# Mutating a nanobody against a halobacterial S24-like peptidase

Target, Peptidase S24-like from Halobacteria (possibly a single domain): MTRPSPAAALNGVQVGNICDKGNHRIRTGDIAVVYATYYDADGWVVRRVMCDCGSRTIGLPTDGADEVIVEAVWWAGRLVGVKTVDRSRP

Starting nanobody: QVQLQESGGGLVQPGGSLRLSCAASGFIFHDYNMSWVRQAPGEGREWVSSINSYRGSEYYADSVKGRFTIARDNVKNTLYLLMDSLKSDDTAVYYCARADSAGDEDSWGQGTQVTVSS

Structure prediction before any mutation:
């Protein structure tokens, strides 16, 4: 198995500080809810960064992608303490 | 006005345990996510753990997973860090911090020293 887990791949990743759902500022110590996808060509890629208001459930799954929702602590621009809370495939 | 007071640090042997406490006042404690950070001499501050205000979800740095437990008591307005299986790399001043949508970098206590040495 050469694909990293979502938590491993997303830990430490730099993300923006504006919630994609409500345009509120995300600050150090806030919980971030992050939607990410995996494609073989790209690896894990962050698609949305939301504050604690974000849905923890993947809605309609996208064909051809592995999809994940993770919770993390936003810390000085980076995700720390990443844990998977929903995933379209194991 | 916001006050955070850490306590419970000390000198401990490798493999030992400590419980840190952070007494909070001047704000509605149960409304805020809370964090522990640490700083070793000559290094930057390192995030250790956080606990969510609403759901109580707990988050840990990889370096402390399985060894440290964060907890909060919303009746006593107190944040805890239970530290087990301590290693020399855990030596640092530990600070509790309030996560704050308005001003997160100014809500630190004075810290409590944890020293792990044989």
């Amino acid at each position: 198995m050469t694909r990293p887990s979502p938590a491993a791949a997303l830990n430490g990743v730099q993300v923006g500080n504006i919630c994609d759902k409500g345009n509120h500022r995300i600050r150090t110590g806030d919980i971030a809810v992050v939607y990410a996808t995996y494609y073989d060509a790209d690896g894990w890629v962050v698609r949305r960064v939301m504050c604690d208001c974000g849905s923890r459930t993947i809605g309609l799954p996208t064909d051809g992608a592995d999809e994940v929702i993770v919770e993390a602590v936003w810390w000085a621009g980076r995700l720390v303490g990443v844990k998977t809370v929903d995933r379209s495939r194991p | 006005q916001v006050q955070l007071q850490e306590s419970g640090g000390g000198l401990v042997q490798p493999g030992g345990s400590l419980r840190l406490s952070c007494a909070a006042s001047g704000f509605i404690f149960h409304d805020y996510n809370m964090s522990w950070v640490r700083q070793a001499p000559g290094e930057g501050r390192e995030w250790v753990s956080s606990i969510n205000s609403y759901r109580g979800s707990e988050y840990y740095a990889d370096s402390v997973k399985g060894r440290f437990t964060i907890a909060r008591d919303n009746v006593k307005n107190t944040l805890y860090l239970l530290m087990d299986s301590l290693k020399s790399d855990d030596t640092a001043v530990y600070y509790c911090a309030r996560a704050d949508s308005a001003g997160d970098e100014d809500s630190w206590g004075q810290g409590t020293q944890v020293t792990v040495s044989s």

The target site comprises strand residues G29, D30, I31, E71, V73, W75, V80 and K83, and loop residues R25, R27, T28, D52, R56 and G81. Numbering is sequential along each chain, with no antibody scheme, and residues below belong to the nanobody unless marked as the target's.

At the start, framework W47 lies against target V73, W75, V80 and G81, while S35 and V37 also meet target W75. The CDR2 loop reaches target I31, D52, E71, V73 and K83, and CDR3 rests on target G29.

All structures and binding outcomes here are computed by a model, and none comes from an experiment. Each design is made from and compared with the current lead, initially the starting nanobody.

## Design 1

Q: R55 in CDR2 forms a salt bridge with target D52 but sits near the like-charged target R56. What does R55W do?

A: It scores below the current lead, with no reliable pose. Tryptophan removes both the repulsion and the attraction, so the salt bridge may be worth more than the repulsion costs, or the ring may fit poorly.

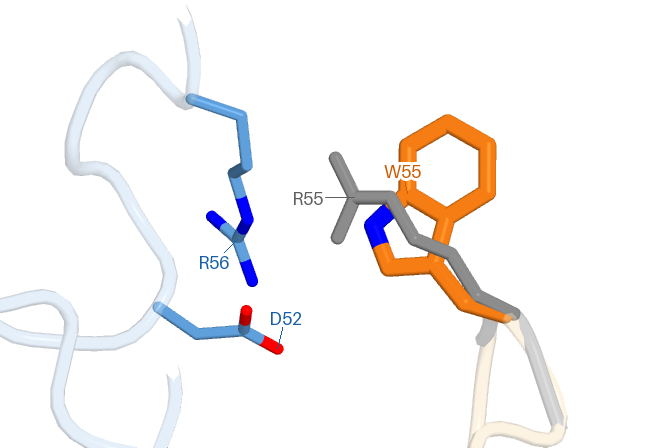
R55W overlaid on the earlier pose, with the old side chain gray, the new one orange, and target D52 and R56 blue. The close-ups each come from a single predicted structure, whose polar contacts are dashed; the text counts only contacts that most of the models share.

## Design 2

Q: In CDR2, S50 grazes target V73, while Y59 lies against target I31, E71, V73 and K83 and hydrogen-bonds to that glutamate. How does S50V/Y59Q fare?

A: It ranks lower, and its placement is uncertain. Glutamine can hydrogen-bond but lacks tyrosine's broad ring, a plausible cost that cannot be separated from the effect of S50V.

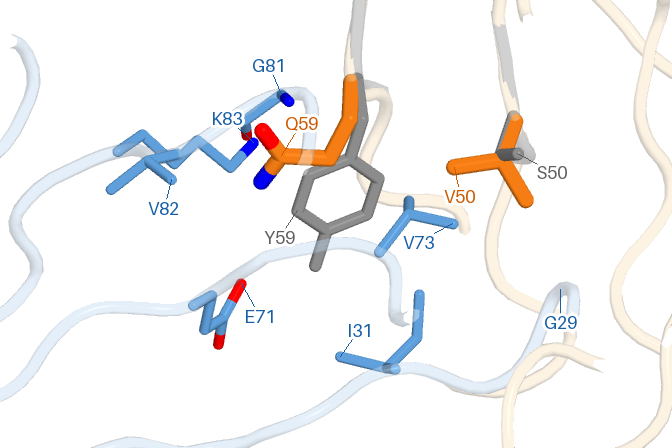
S50V/Y59Q overlaid on the earlier pose, near target I31, E71, V73 and K83.

## Design 3

Q: S57 in CDR2 lightly touches target E71 and K83, and D104 in CDR3 has no stable contact. What follows from S57W/D104E?

A: Predicted affinity decreases, and no dependable pose emerges. Tryptophan may crowd the edge of the site, although the longer acid at 104 could also contribute.

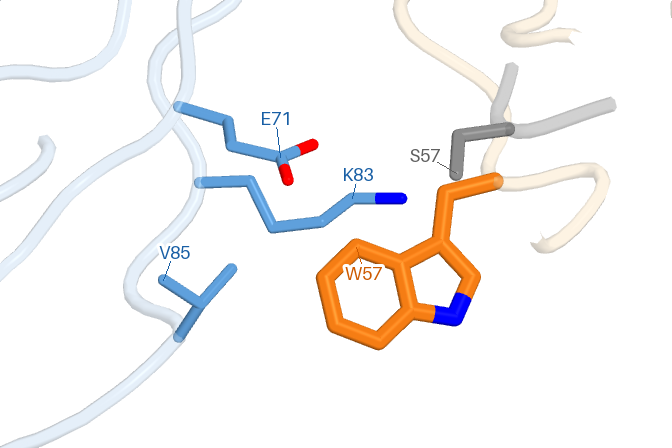
S57W with target E71, K83 and V85.

## Design 4

Q: N52 in CDR2 rests on target I31 and hydrogen-bonds to target D52, while S101 in CDR3 has no lasting partner. Where does N52Y/S101D rank?

A: It ranks lower than the current lead, without a well-defined pose. A bulky tyrosine may be unable to reproduce asparagine's short polar contact, but this pair alone cannot assign the loss.

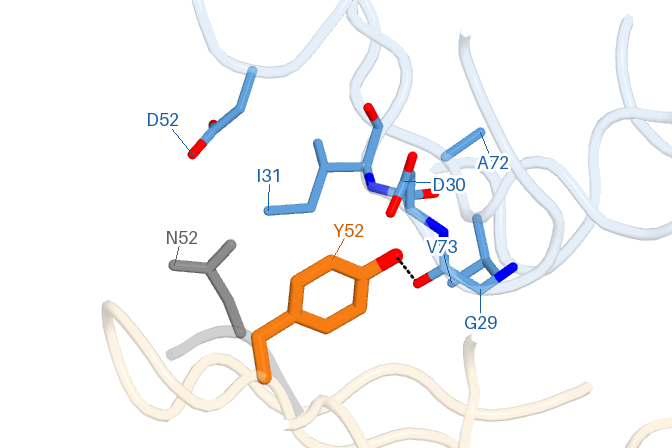
N52Y among target residues including D30, I31 and D52.

## Design 5

Q: Y59 spans target I31, E71, V73 and K83, whereas A102 in CDR3 makes no consistent contact. What is the effect of Y59A/A102V?

A: The pair is predicted to weaken binding, and the model cannot place it confidently. Alanine removes both ring and hydroxyl, probably leaving a gap over the target strands. A102V may share responsibility.

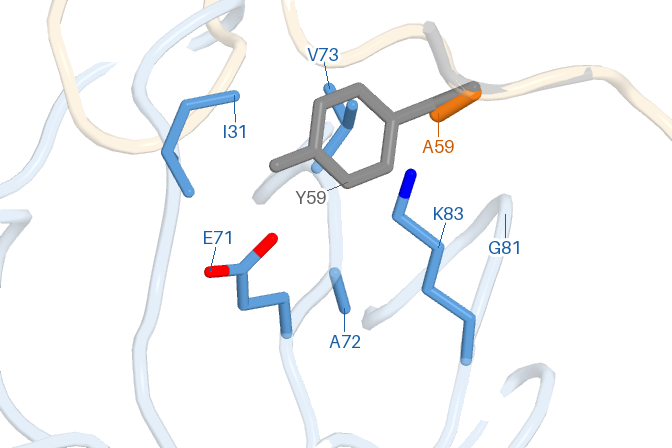
Y59A overlaid on the earlier pose, near target I31, E71, V73 and K83.

## Design 6

Q: R55 pairs with target D52, and Y59 hydrogen-bonds to target E71 while covering the nearby strands. What happens with R55H/Y59N?

A: The design scores below the current lead and has no trustworthy pose. Histidine is shorter than arginine and mostly neutral, and asparagine lacks tyrosine's reach, so either mutation could account for the drop.

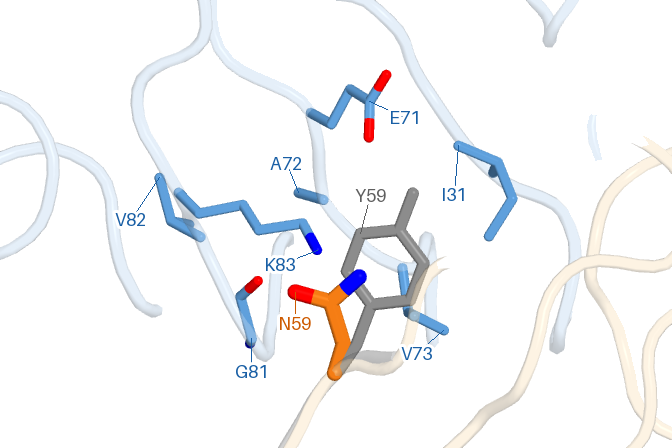
Y59N overlaid on the earlier pose, near target I31, E71, V73 and K83.

## Design 7

Q: S101 has no regular contact with the target. What does S101D do alone?

A: Predicted affinity increases, and this becomes the current lead. D101 has no stable partner either, so direct contacts do not explain the gain. General attraction to target R25 and R27 is one possibility. The result also points to N52Y as the likely liability in design 4.

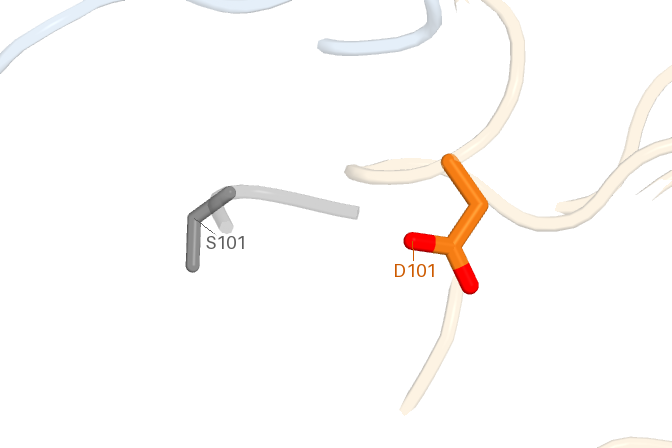
S101D with the old binder overlaid on the new pose and no target residue close enough to draw.

## Design 8

Q: Neither Y54 in CDR2 nor D104 in CDR3 consistently touches the target. How does Y54K/D104G compare?

A: It scores above the current lead, and both mutations are carried forward with S101D. K54 brushes target D52, while G104 remains without a partner. Lysine may add attraction to that acid, and glycine may relax CDR3, but this design does not separate the two.

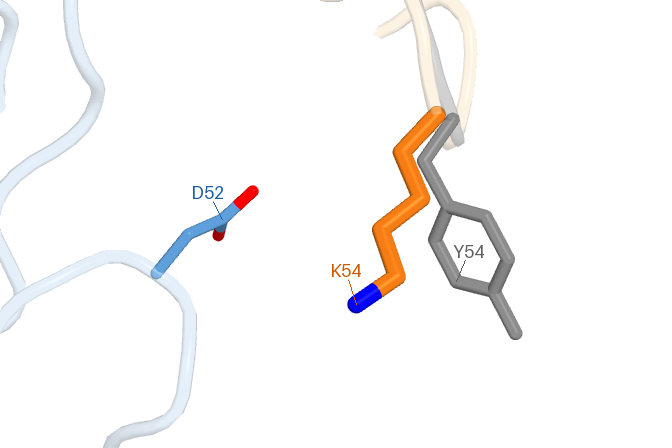
Y54K beside target D52.

## Design 9

Q: In the current lead, Y59 covers target I31, V73 and K83 and hydrogen-bonds to target E71. What comes of Y59I?

A: It ranks far lower, with no reliable pose. This single mutation suggests that hydrophobicity is not enough here: branched isoleucine offers neither a flat ring to lie across the strands nor a hydroxyl for the glutamate.

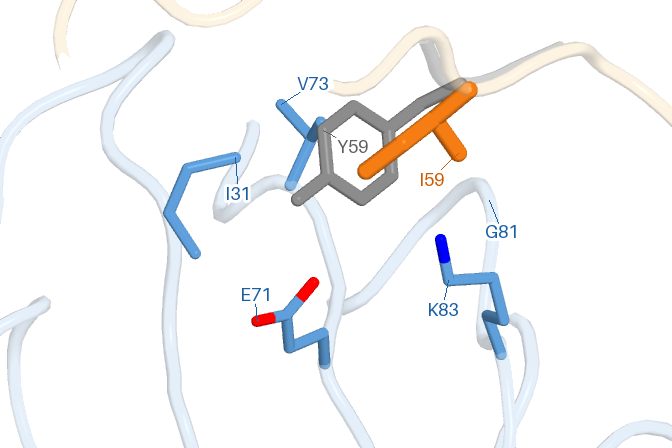
Y59I with target I31, E71, V73, G81 and K83.

## Design 10

Q: A102 has no persistent target contact. What does A102V change?

A: It scores about the same, so the current lead stays. V102 now rests against target T28 and W75, and N52 gains a hydrogen bond to target D52 that the lead lacks. Added contacts do not necessarily raise predicted affinity.

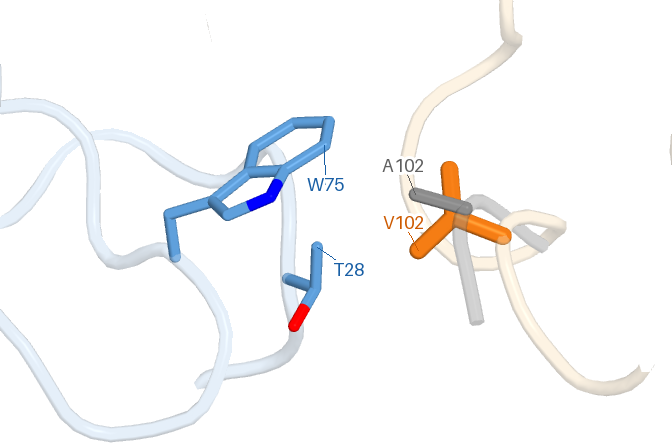
A102V with target T28 and W75.

## Design 11

Q: S57 skims target K83, and A99 in CDR3 sits on target G29. How does S57T/A99P fare?

A: It is predicted to strengthen binding and becomes the current lead. T57 lightly touches target E71 and K83, while P99 lies against target R27 and G29. D101 now forms a salt bridge with target R27, and N52 hydrogen-bonds to target D52. N33 in CDR1 trades its hydrogen bond to the target G29 backbone for one to target D30.

Proline restricts the backbone and may hold CDR3 in a shape that suits the target's basic loop, though neither mutation is tested alone.

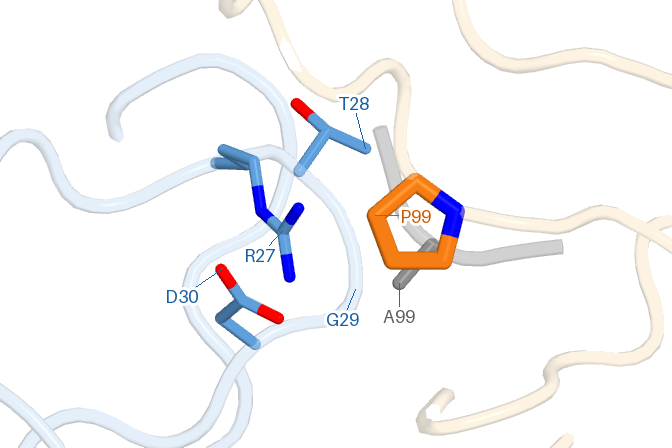
A99P with target R27, T28, G29 and D30.

## Design 12

Q: I28 in CDR1 has no stable contact, and A102 now just reaches target R25. Where does I28T/A102V rank?

A: It ranks lower. Neither new residue holds a contact, N33 loses its hydrogen bond to target D30, and N52 loses its contacts with target I31 and D52. These indirect losses suggest a shifted fit, which either mutation could cause.

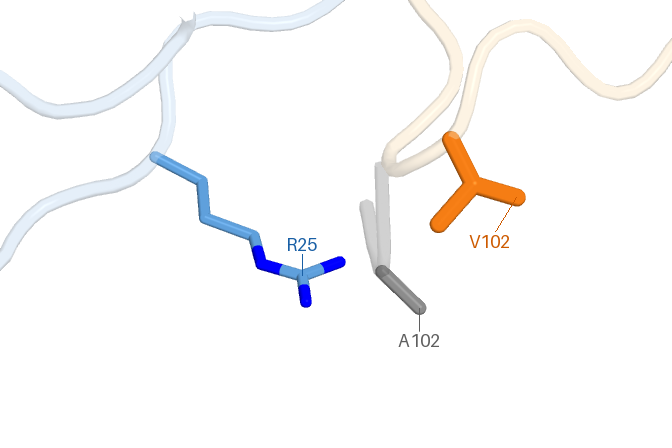
A102V near target R25, with the old binder overlaid on the new pose.

## Design 13

Q: With A102 grazing target R25 in this lead, what does A102V do alone?

A: Predicted affinity decreases sharply. V102 finds no steady partner. D100 gains a backbone-to-backbone hydrogen bond with target T28, but N33 loses its bond to target D30, and target R27 loses both P99's packing and D101's salt bridge. Since the same mutation is neutral in design 10, the loop arrangement after S57T/A99P may be less tolerant of a branched residue.

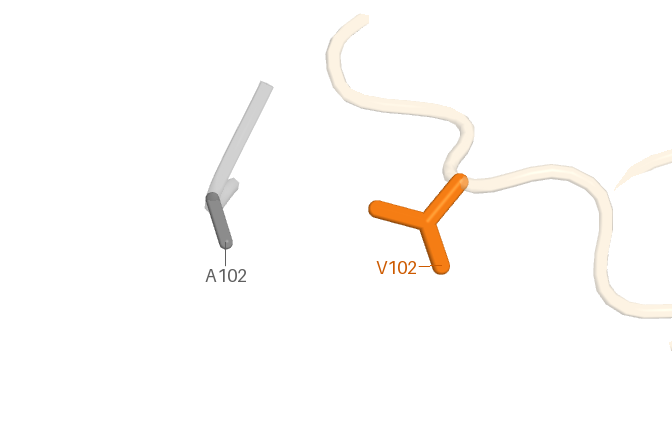
A102V with the old binder overlaid on the new pose and no target residue within drawing range.

## Design 14

Q: G103 in CDR3 makes glancing contact with target R25 and R27. What is the result of G103T?

A: It scores below the current lead. T103 brushes only target R25, and N33's hydrogen bond to target D30 disappears. Glycine may permit a backbone shape, or a close approach to target R27, that threonine disfavors.

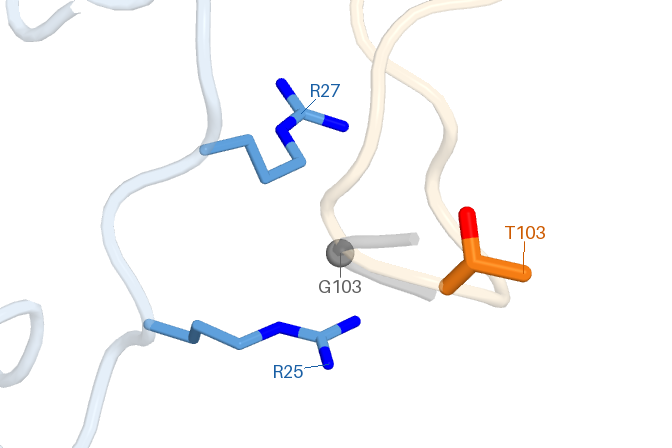
G103T with target R25 and R27.

## Design 15

Q: I28 lacks a regular partner, while G103 skims target R25 and R27. What happens with I28T/G103T?

A: The pair is predicted to weaken binding. T28 makes no stable contact, and T103 keeps only a light touch on target R25. G104 gains a backbone-to-backbone hydrogen bond with target T28, and D106 settles against target W75. These gains do not explain the decline, which may again reflect the loss of glycine.

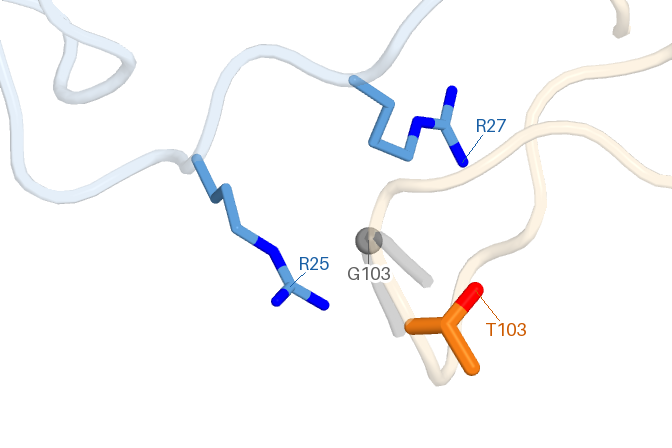
G103T beside target R25 and R27.

## Design 16

Q: Y59 still lies across target I31, V73 and K83, with a hydrogen bond to target E71. How does Y59M compare?

A: It scores far below the current lead, and its pose is unresolved. Flexible methionine, like isoleucine, appears unable to replace the ring and hydroxyl. Which of those features matters more remains untested.

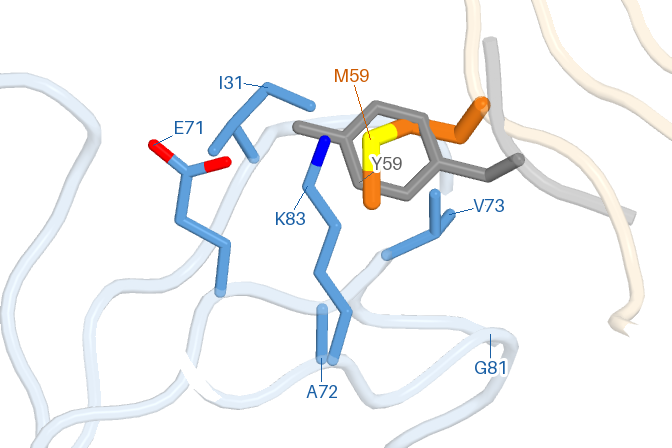
Y59M among target residues including I31, E71, V73 and K83.

## Design 17

Q: H30 in CDR1 has no lasting contact, and A102 brushes target R25. What does H30S/A102V do?

A: Predicted affinity decreases. Neither replacement engages the target steadily. As in design 13, N33 loses its bond to target D30, and the P99 packing and D101 salt bridge at target R27 vanish. That resemblance implicates valine.

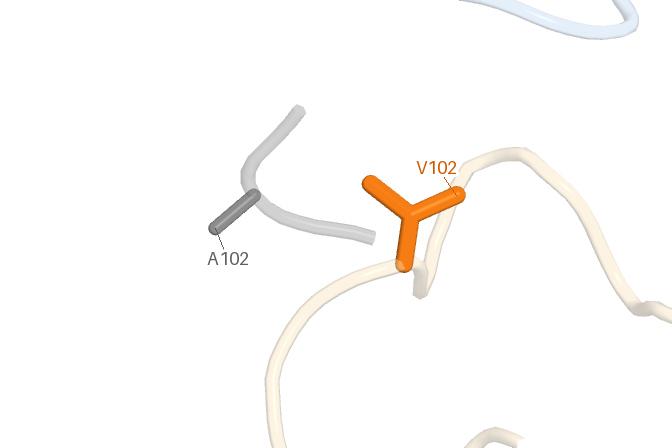
A102V with the old binder overlaid on the new pose and no target residue near enough to show.

## Design 18

Q: E58 in CDR2 makes a backbone hydrogen bond to target K83, and G103 grazes target R25 and R27. Where does E58T/G103T land?

A: It ranks lower. T58 keeps the bond, as a backbone interaction can survive a side-chain change, while T103 has no stable contact. G103T is unfavorable alone and may explain the result, leaving the effect of E58T unclear.

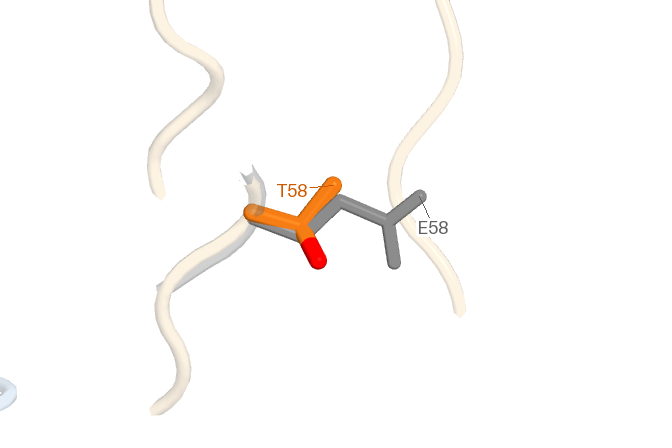
E58T, with no target residue close enough to draw.

## Design 19

Q: K54 lightly touches target D52. What happens when K54Y restores the original tyrosine?

A: The reversal is predicted to weaken binding greatly, so lysine stays. Y54 has no consistent contact. So light a touch hardly explains the size of the loss, but charge acts at a distance, and lysine may help R55 attract target D52. This supports a role for Y54K in design 8.

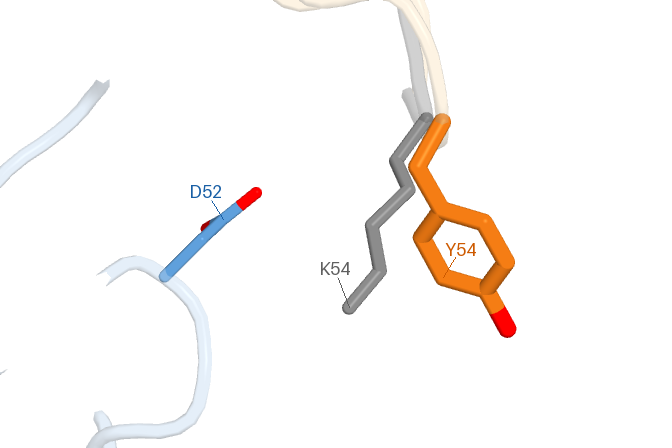
K54Y beside target D52.

## What this target wants from a binder

The best overall is design 11, which carries Y54K/S57T/A99P/S101D/D104G. It ranks far higher than the start, and its predicted interface is moderately confident.

Final nanobody: QVQLQESGGGLVQPGGSLRLSCAASGFIFHDYNMSWVRQAPGEGREWVSSINSKRGTEYYADSVKGRFTIARDNVKNTLYLLMDSLKSDDTAVYYCARPDDAGGEDSWGQGTQVTVSS

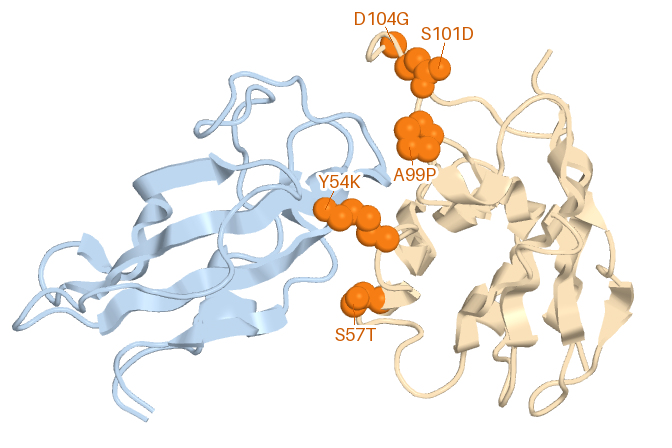
The final complex, with the target pale blue, the binder pale orange, and side chains that differ from the start as orange spheres.

The predictions favor tyrosine at 59, covering target I31, V73 and K83 and hydrogen-bonding to target E71. Nearby, W47 covers the hydrophobic patch of target V73, W75 and V80, helped by S35, V37 and S50, although none of these is mutated alone. E58 contributes through its backbone.

Around target D52, they favor a small hydrogen-bonding residue, N52, and the positive side chains K54 and R55. Near target R27, they favor acidic D101 in a CDR3 that carries P99 and keeps A102 and G103 small. N33 bonding to target D30 and D106 resting on target T28 complete the modelled interface.

The predictions argue against replacing Y59 with aliphatic or smaller polar residues, placing large aromatics at 52, 54, 55 or possibly 57, and putting branched side chains at 102 or 103 in the final loop, even when new contacts appear elsewhere.